Side-chain swaps in a nanobody designed against GTF2I repeat domain-containing protein 1

Target sequence: GSSGSSGLREQVKELFNEKYGEALGLNRPVLVPYKLIRDSPDAVEVTGLPDDIPFRNPNTYDIHRLEKILKAREHVRMVIINQSGPSSG

Starting nanobody: QVQLQESGGGLVQAGGSLRLSCAASGRTIILLNVGWFRQAPGKEREFVAAVSRSGGSTYYADSVKGRFTISRDNAKNTVFLQMNSLKPEDTAVYYCAGAPVIPKYLSSENFDYWGKGTQVTVSS

Structure prediction before any mutation:
């Protein structure tokens, strides 16, 4: 059911926006670019999600996943990946 | 953290060309809308050009339209400013600036990350 999940979905979006802003070194939430991160997974790393939940746009999570993420909210982190680049290594 | 670094500045004769580069730490350029600003001695920093994160939108100050072209190469983690038909009035320190969301107004206070600048000098 979608009616019970809309508030939870917004809370997860807010959580992710807060963590993204922190990862960028800013003191404000920043809208997460889900498509960009999906298409370039070497740019941003997300940790602390429950083991069975991949990082995705919260619009794609069912209510049980939303609940699990919020229960784990204190562990969720986003980090900007500082790679030396692809190459010969 | 996100860090930006300009390169490509130098001395050039009027009518000449230079290409400036803005490189970001890691692969962070793909996360940013990028602008170029310039500041001549005794003047305020002014907007020059910007490109959206996707590259789908570009913006130019009237004083550089038709002469300057901004572009991005995400594979090289770099944004470029191609400056053609340079004039002595283009002499300035050029700064690369970044913001994770495209600002409503393309003024310096709306960009979060800044490089240290690169000098461009156009001699007559």
């Amino acid at each position: 059911g979608s009616s019970g999940s809309s508030g939870l979905r917004e809370q997860v979006k807010e959580l992710f926006n807060e963590k993204y802003g922190e990862a960028l070194g800013l003191n404000r939430p920043v809208l997460v670019p889900y498509k960009l991160i999906r298409d370039s997974p070497d740019a941003v790393e997300v940790t602390g999600l429950p083991d069975d939940i991949p990082f995705r746009n919260p619009n794609t999570y069912d209510i049980h996943r939303l609940e699990k993420i919020l229960k784990a909210r204190e562990h969720v982190r986003m980090v900007i990946i500082n790679q030396s680049g692809p190459s010969s290594g | 953290q996100v860090q930006l670094q300009e390169s490509g500045g130098g001395l050039v004769q009027a009518g000449g060309s230079l290409r400036l580069s803005c490189a970001a730490s890691g692969r962070t350029i793909i996360l940013l809308n990028v602008g170029w600003f310039r500041q001549a001695p005794g003047k305020e920093r002014e907007f020059v050009a910007a490109v959206s994160r996707s590259g789908g939108s570009t913006y130019y100050a009237d004083s550089v339209k038709g002469r300057f072209t901004i572009s991005r190469d995400n594979a090289k983690n770099t944004v470029f400013l191609q400056m053609n038909s340079l004039k002595p009035e283009d002499t300035a320190v050029y700064y690369c600036a970044g913001a994770p969301v495209i600002p409503k107004y393309l003024s310096s206070e709306n960009f979060d990350y800044w490089g240290k600048g690169t000098q461009v000098t156009v001699s007559s």

The target sequence came from general transcription factor II-I repeat domain-containing protein 1. The site included target helix residues L24 and L36, strand residues V44 and I80, and loop residues such as L26, R28, V30, D42, A43 and Q83. Numbering is sequential along each chain, not by an antibody scheme. All structures and effects were computed, and none was measured.

Initially, the binder's CDR1 placed R27 in a salt bridge with target D42, I30 on target A43, and L31 on target V44 and I80. In CDR2, R53 lay against target L36, while CDR3 met the target around L24 to V30. Each step was compared with the parent sequence, the best design up to that point.

Step 1. T28K sharply reduced predicted binding. Binder T28, in CDR1, had only grazed target I80 and N82, and the lysine variant had no reliable pose. A second positive charge beside binder R27 may have been hard to accommodate.

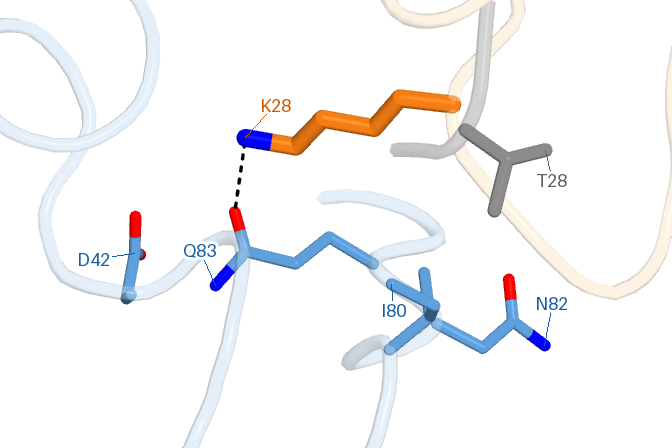
T28K with target D42, I80, N82 and Q83; close-ups show the old side chain in gray, the new one in orange and target residues in blue. The close-ups each come from a single predicted structure, whose polar contacts are dashed; the text counts only contacts that most of the models share.

Step 2. T28F greatly improved predicted binding. Where threonine had made little contact, the phenyl ring packed against target L24 and I80, probably burying exposed nonpolar surface. This variant became the parent sequence.

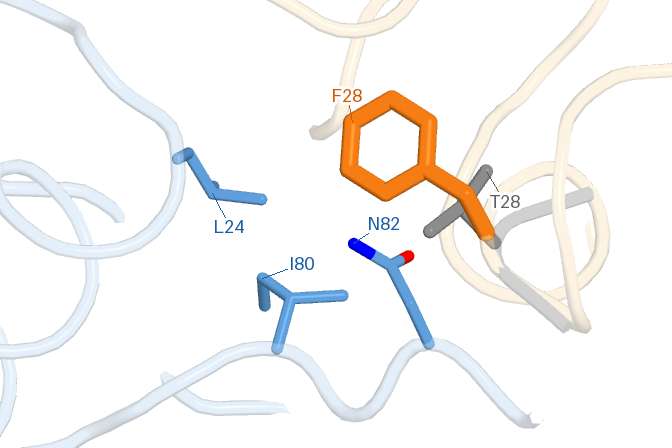
T28F with target L24, I80 and N82.

Step 3. With Y113G, predicted binding was strongly reduced. Binder Y113, in CDR3, had hydrogen-bonded to the backbone of target L24, and without it no dependable pose emerged. Glycine removed the entire side chain and may also have loosened the loop.

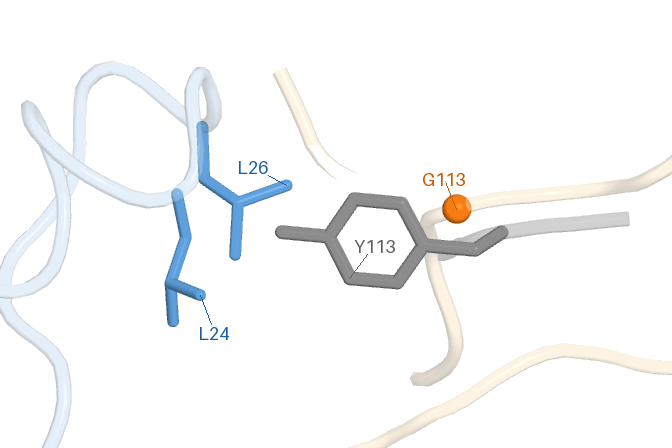
Y113G with target L24 and L26.

Step 4. R27W+Y113H reduced predicted binding by a wide margin. Binder R27 had only brushed target S40, D42, I81 and Q83 in this parent sequence. W27 took over target L24 and I80 from binder F28, which moved to target A43, and binder L31 left target L36. H113 lost the tyrosine's hydrogen bond and scarcely reached target L24. Competition between the CDR1 rings or the lost bond could have been responsible.

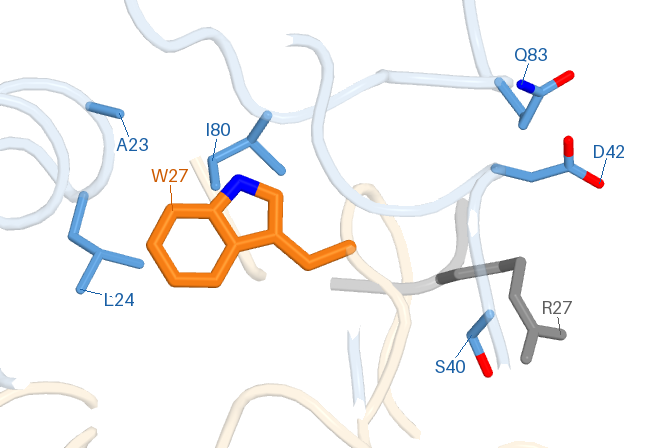
R27W with target L24, S40, D42, I80 and Q83.

Step 5. Predicted binding was reduced by G26R. Binder G26, in CDR1, had lightly touched target Q83, and arginine made similarly faint contact with target N82. The contacts did not explain the loss, although glycine's backbone freedom may have mattered.

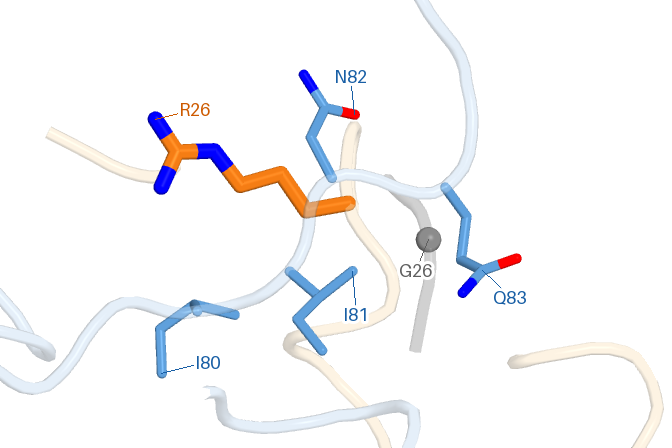
G26R with target I80, N82 and Q83.

Step 6. P100S left predicted binding much reduced. Binder P100, in CDR3, had nestled against target L24, L26 and V30, whereas the serine variant could not be placed with confidence. A small polar side chain was probably a poor match for this hydrophobic cluster.

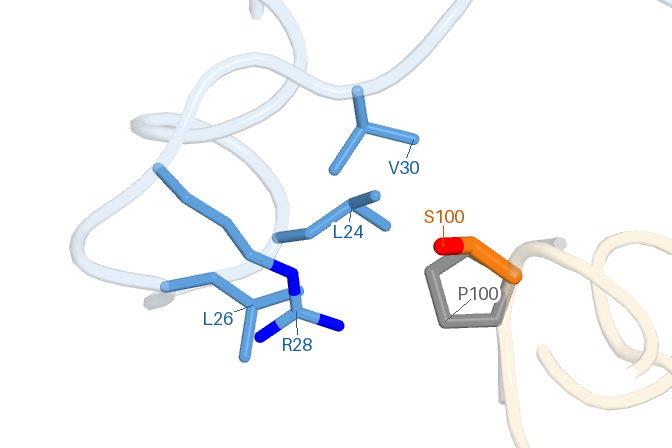
P100S, laid onto the earlier design's pose, with target L24, L26, R28 and V30.

Step 7. P100A greatly reduced predicted binding as well. Alanine retained the contact with target V30 but lost both leucines. Being nonpolar was apparently insufficient: the proline ring seemed to supply the necessary reach, and perhaps a stiffer loop.

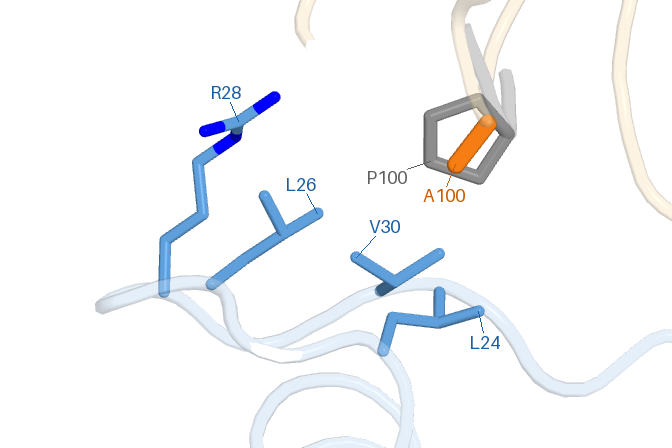
P100A with target L24, L26, R28 and V30.

Step 8. After I30P, predicted binding was severely reduced. Binder I30 had skimmed target L36, S40 and A43; proline skimmed only L36, and neighboring binder L31 lost its packing on that residue. Proline restricts the backbone and lacks an amide hydrogen, so it may have distorted CDR1.

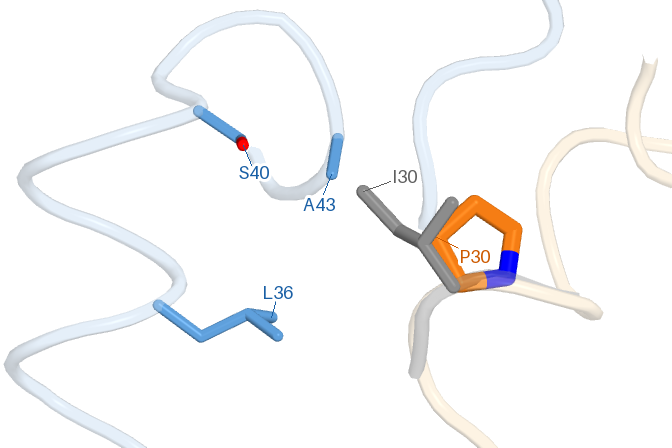
I30P with target L36, S40 and A43.

Step 9. R27I+F28K improved predicted binding, and the pose shifted. Binder I27 packed on target I80, replacing arginine's weak contacts. K28 gave up phenylalanine's hold on target L24 and I80, lay against target D42 and A43, and formed a salt bridge with D42. Binder L31 moved from target L36, V44 and I80 to A43, while binder R53 gained packing on target L36.

The two positions had in effect traded hydrophobic and charged roles. Neither swap was isolated, but the contrast with step 1 suggested that the value of K28 depended on its neighbor. Both were carried forward.

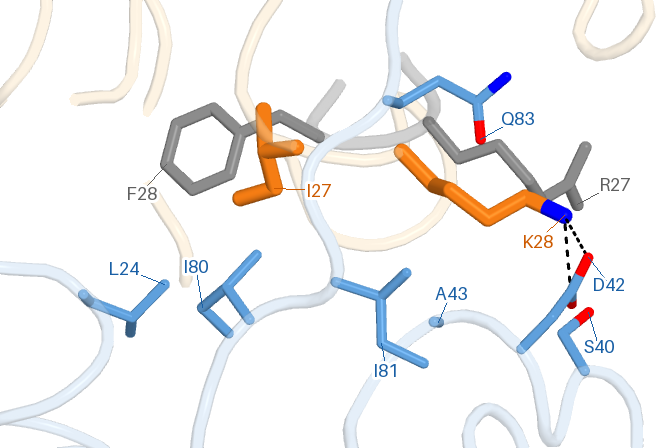
R27I+F28K with target L24, D42, A43, I80 and Q83.

Step 10. Predicted binding improved with R53N, which joined the parent sequence. Both side chains at this CDR2 position packed against target L36, so the contacts offered no clear explanation. A shorter, neutral residue may have been easier to accommodate beside the leucine.

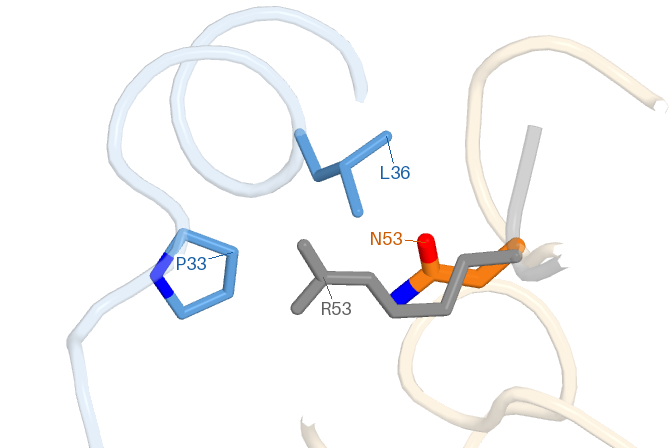
R53N with target P33 and L36.

Step 11. G26Q+D112R caused a large reduction in predicted binding and yielded no trustworthy pose. Binder G26 had by then formed a backbone-to-backbone hydrogen bond with target Q83. Binder D112, in CDR3, had packed on target L26 and paired with target R28. Reversing that charge plausibly caused repulsion, but the loss of glycine could also have contributed.

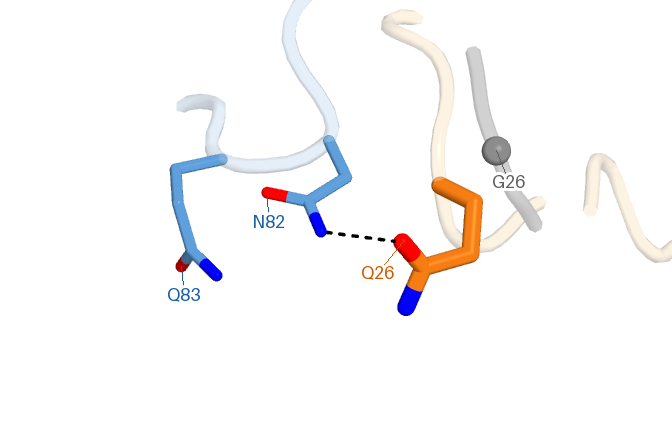
G26Q with target N82 and Q83.

Step 12. For I27N+K28H, predicted binding was heavily reduced. Binder N27 lost the packing on target I80 and only grazed N82. H28, shorter than lysine and mostly neutral, lost target A43 and the D42 salt bridge and just brushed I80. Binder L31 regained target I80, while framework N77 left target Q83. Removing the hydrophobic contact and the charge pair together was the likely cause.

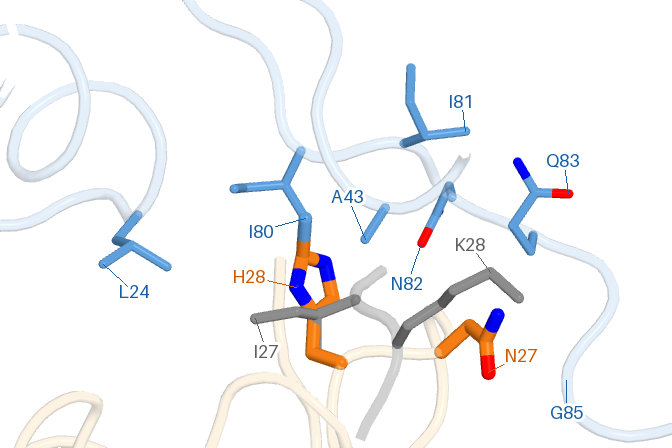
I27N+K28H with target A43, I80, N82 and Q83.

Step 13. I27Y+P100Y steeply reduced predicted binding. Binder I27 had covered target I80, and P100 had covered target L24, L26 and V30; with two tyrosines, the pose was uncertain. Either ring may have been too bulky for its place.

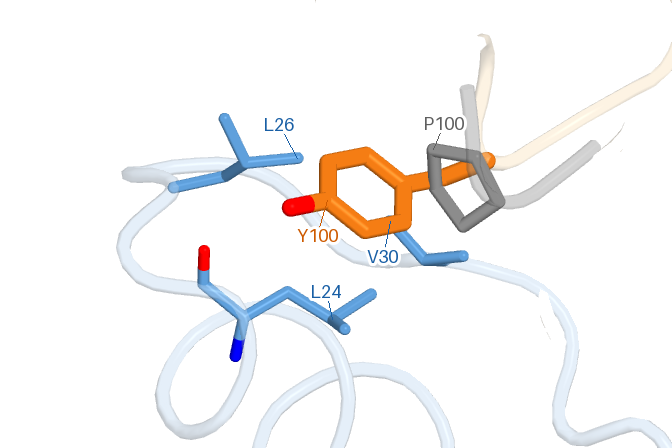
P100Y with target L24, L26 and V30.

Step 14. L31F left predicted binding essentially unchanged. Binder L31 had packed on target A43, and phenylalanine extended this to P33, L36, I37 and V44. However, binder K28 exchanged its packing on target D42 and A43 for Q83, and binder N53 lost target L36. Gains and losses appeared to cancel, and leucine was retained.

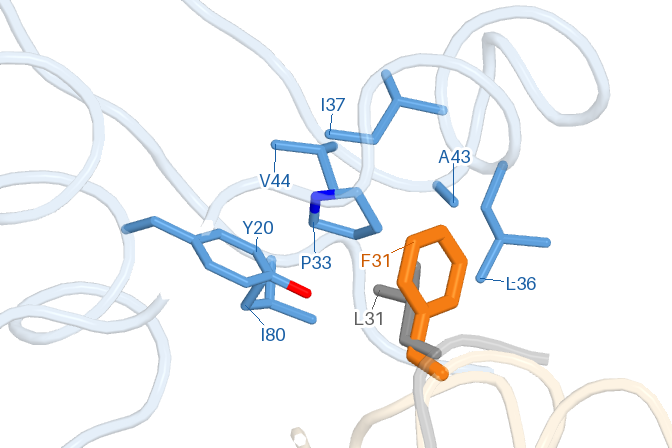
L31F with target P33, L36, I37, A43 and V44.

Step 15. I30P, applied to the newer parent sequence, reduced predicted binding. Binder P30 kept faint contacts with target L36 and S40 but lost the one with A43. As in step 8, so small a difference pointed to loop shape as a possible cause.

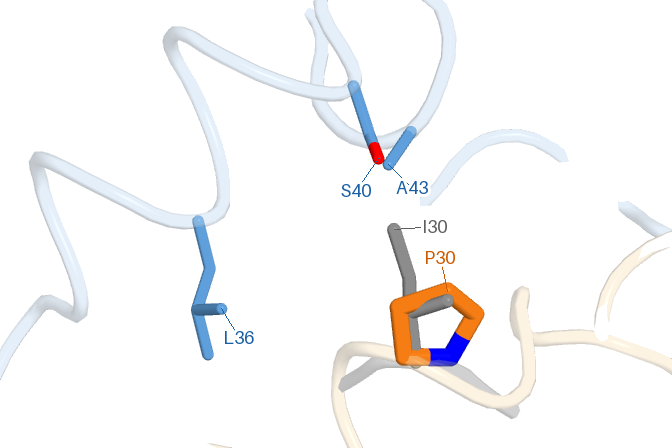
I30P with target L36, S40 and A43.

Step 16. Predicted binding was about the same with Y113W. Binder Y113 had hydrogen-bonded to the target L24 backbone and packed on L26. Tryptophan lost the bond but packed on both leucines, which seemingly compensated. Tyrosine was kept.

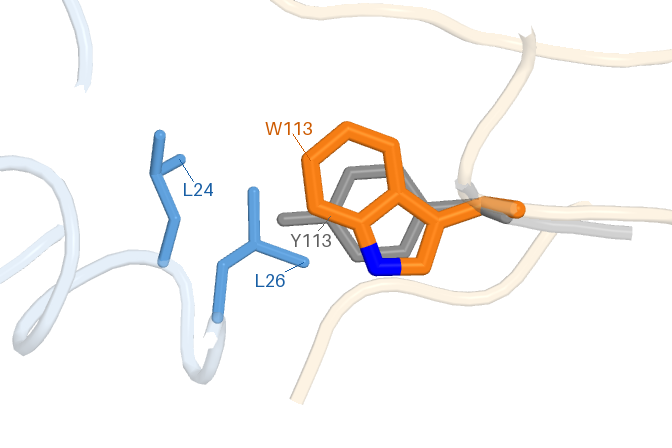
Y113W with target L24 and L26.

The best design arose at step 10 and differed from the start by R27I+T28K+R53N. Its predicted binding was greatly improved over the start, and its interface was modelled with confidence.

Final nanobody: QVQLQESGGGLVQAGGSLRLSCAASGIKIILLNVGWFRQAPGKEREFVAAVSNSGGSTYYADSVKGRFTISRDNAKNTVFLQMNSLKPEDTAVYYCAGAPVIPKYLSSENFDYWGKGTQVTVSS

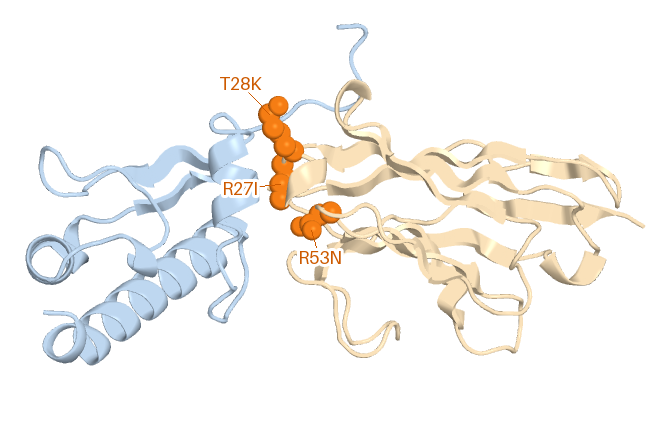
The final complex, with the target in pale blue, the binder in pale orange and side chains that differ from the start as orange spheres.

For this target, the predictions favored a CDR3 with proline at binder position 100 against target L24, L26 and V30, and a large aromatic residue, tyrosine or tryptophan, at 113. Binder D112 supplied an acid opposite target R28, although it was never changed alone. In CDR1, they favored hydrophobic cover for target I80, best achieved by binder I27 together with K28 paired to target D42. Glycine suited binder position 26 beside target Q83, leucine or phenylalanine suited 31 near target A43, and asparagine outperformed arginine at 53 against target L36.

The predictions disfavored proline at binder position 30, serine or alanine at 100, glycine at 113, arginine at 26, and lysine at 28 alongside R27. Aromatic residues at 27 and charge reversal at 112 also fared poorly, though only in paired swaps. Added packing brought no predicted gain where neighboring residues lost theirs in exchange for it.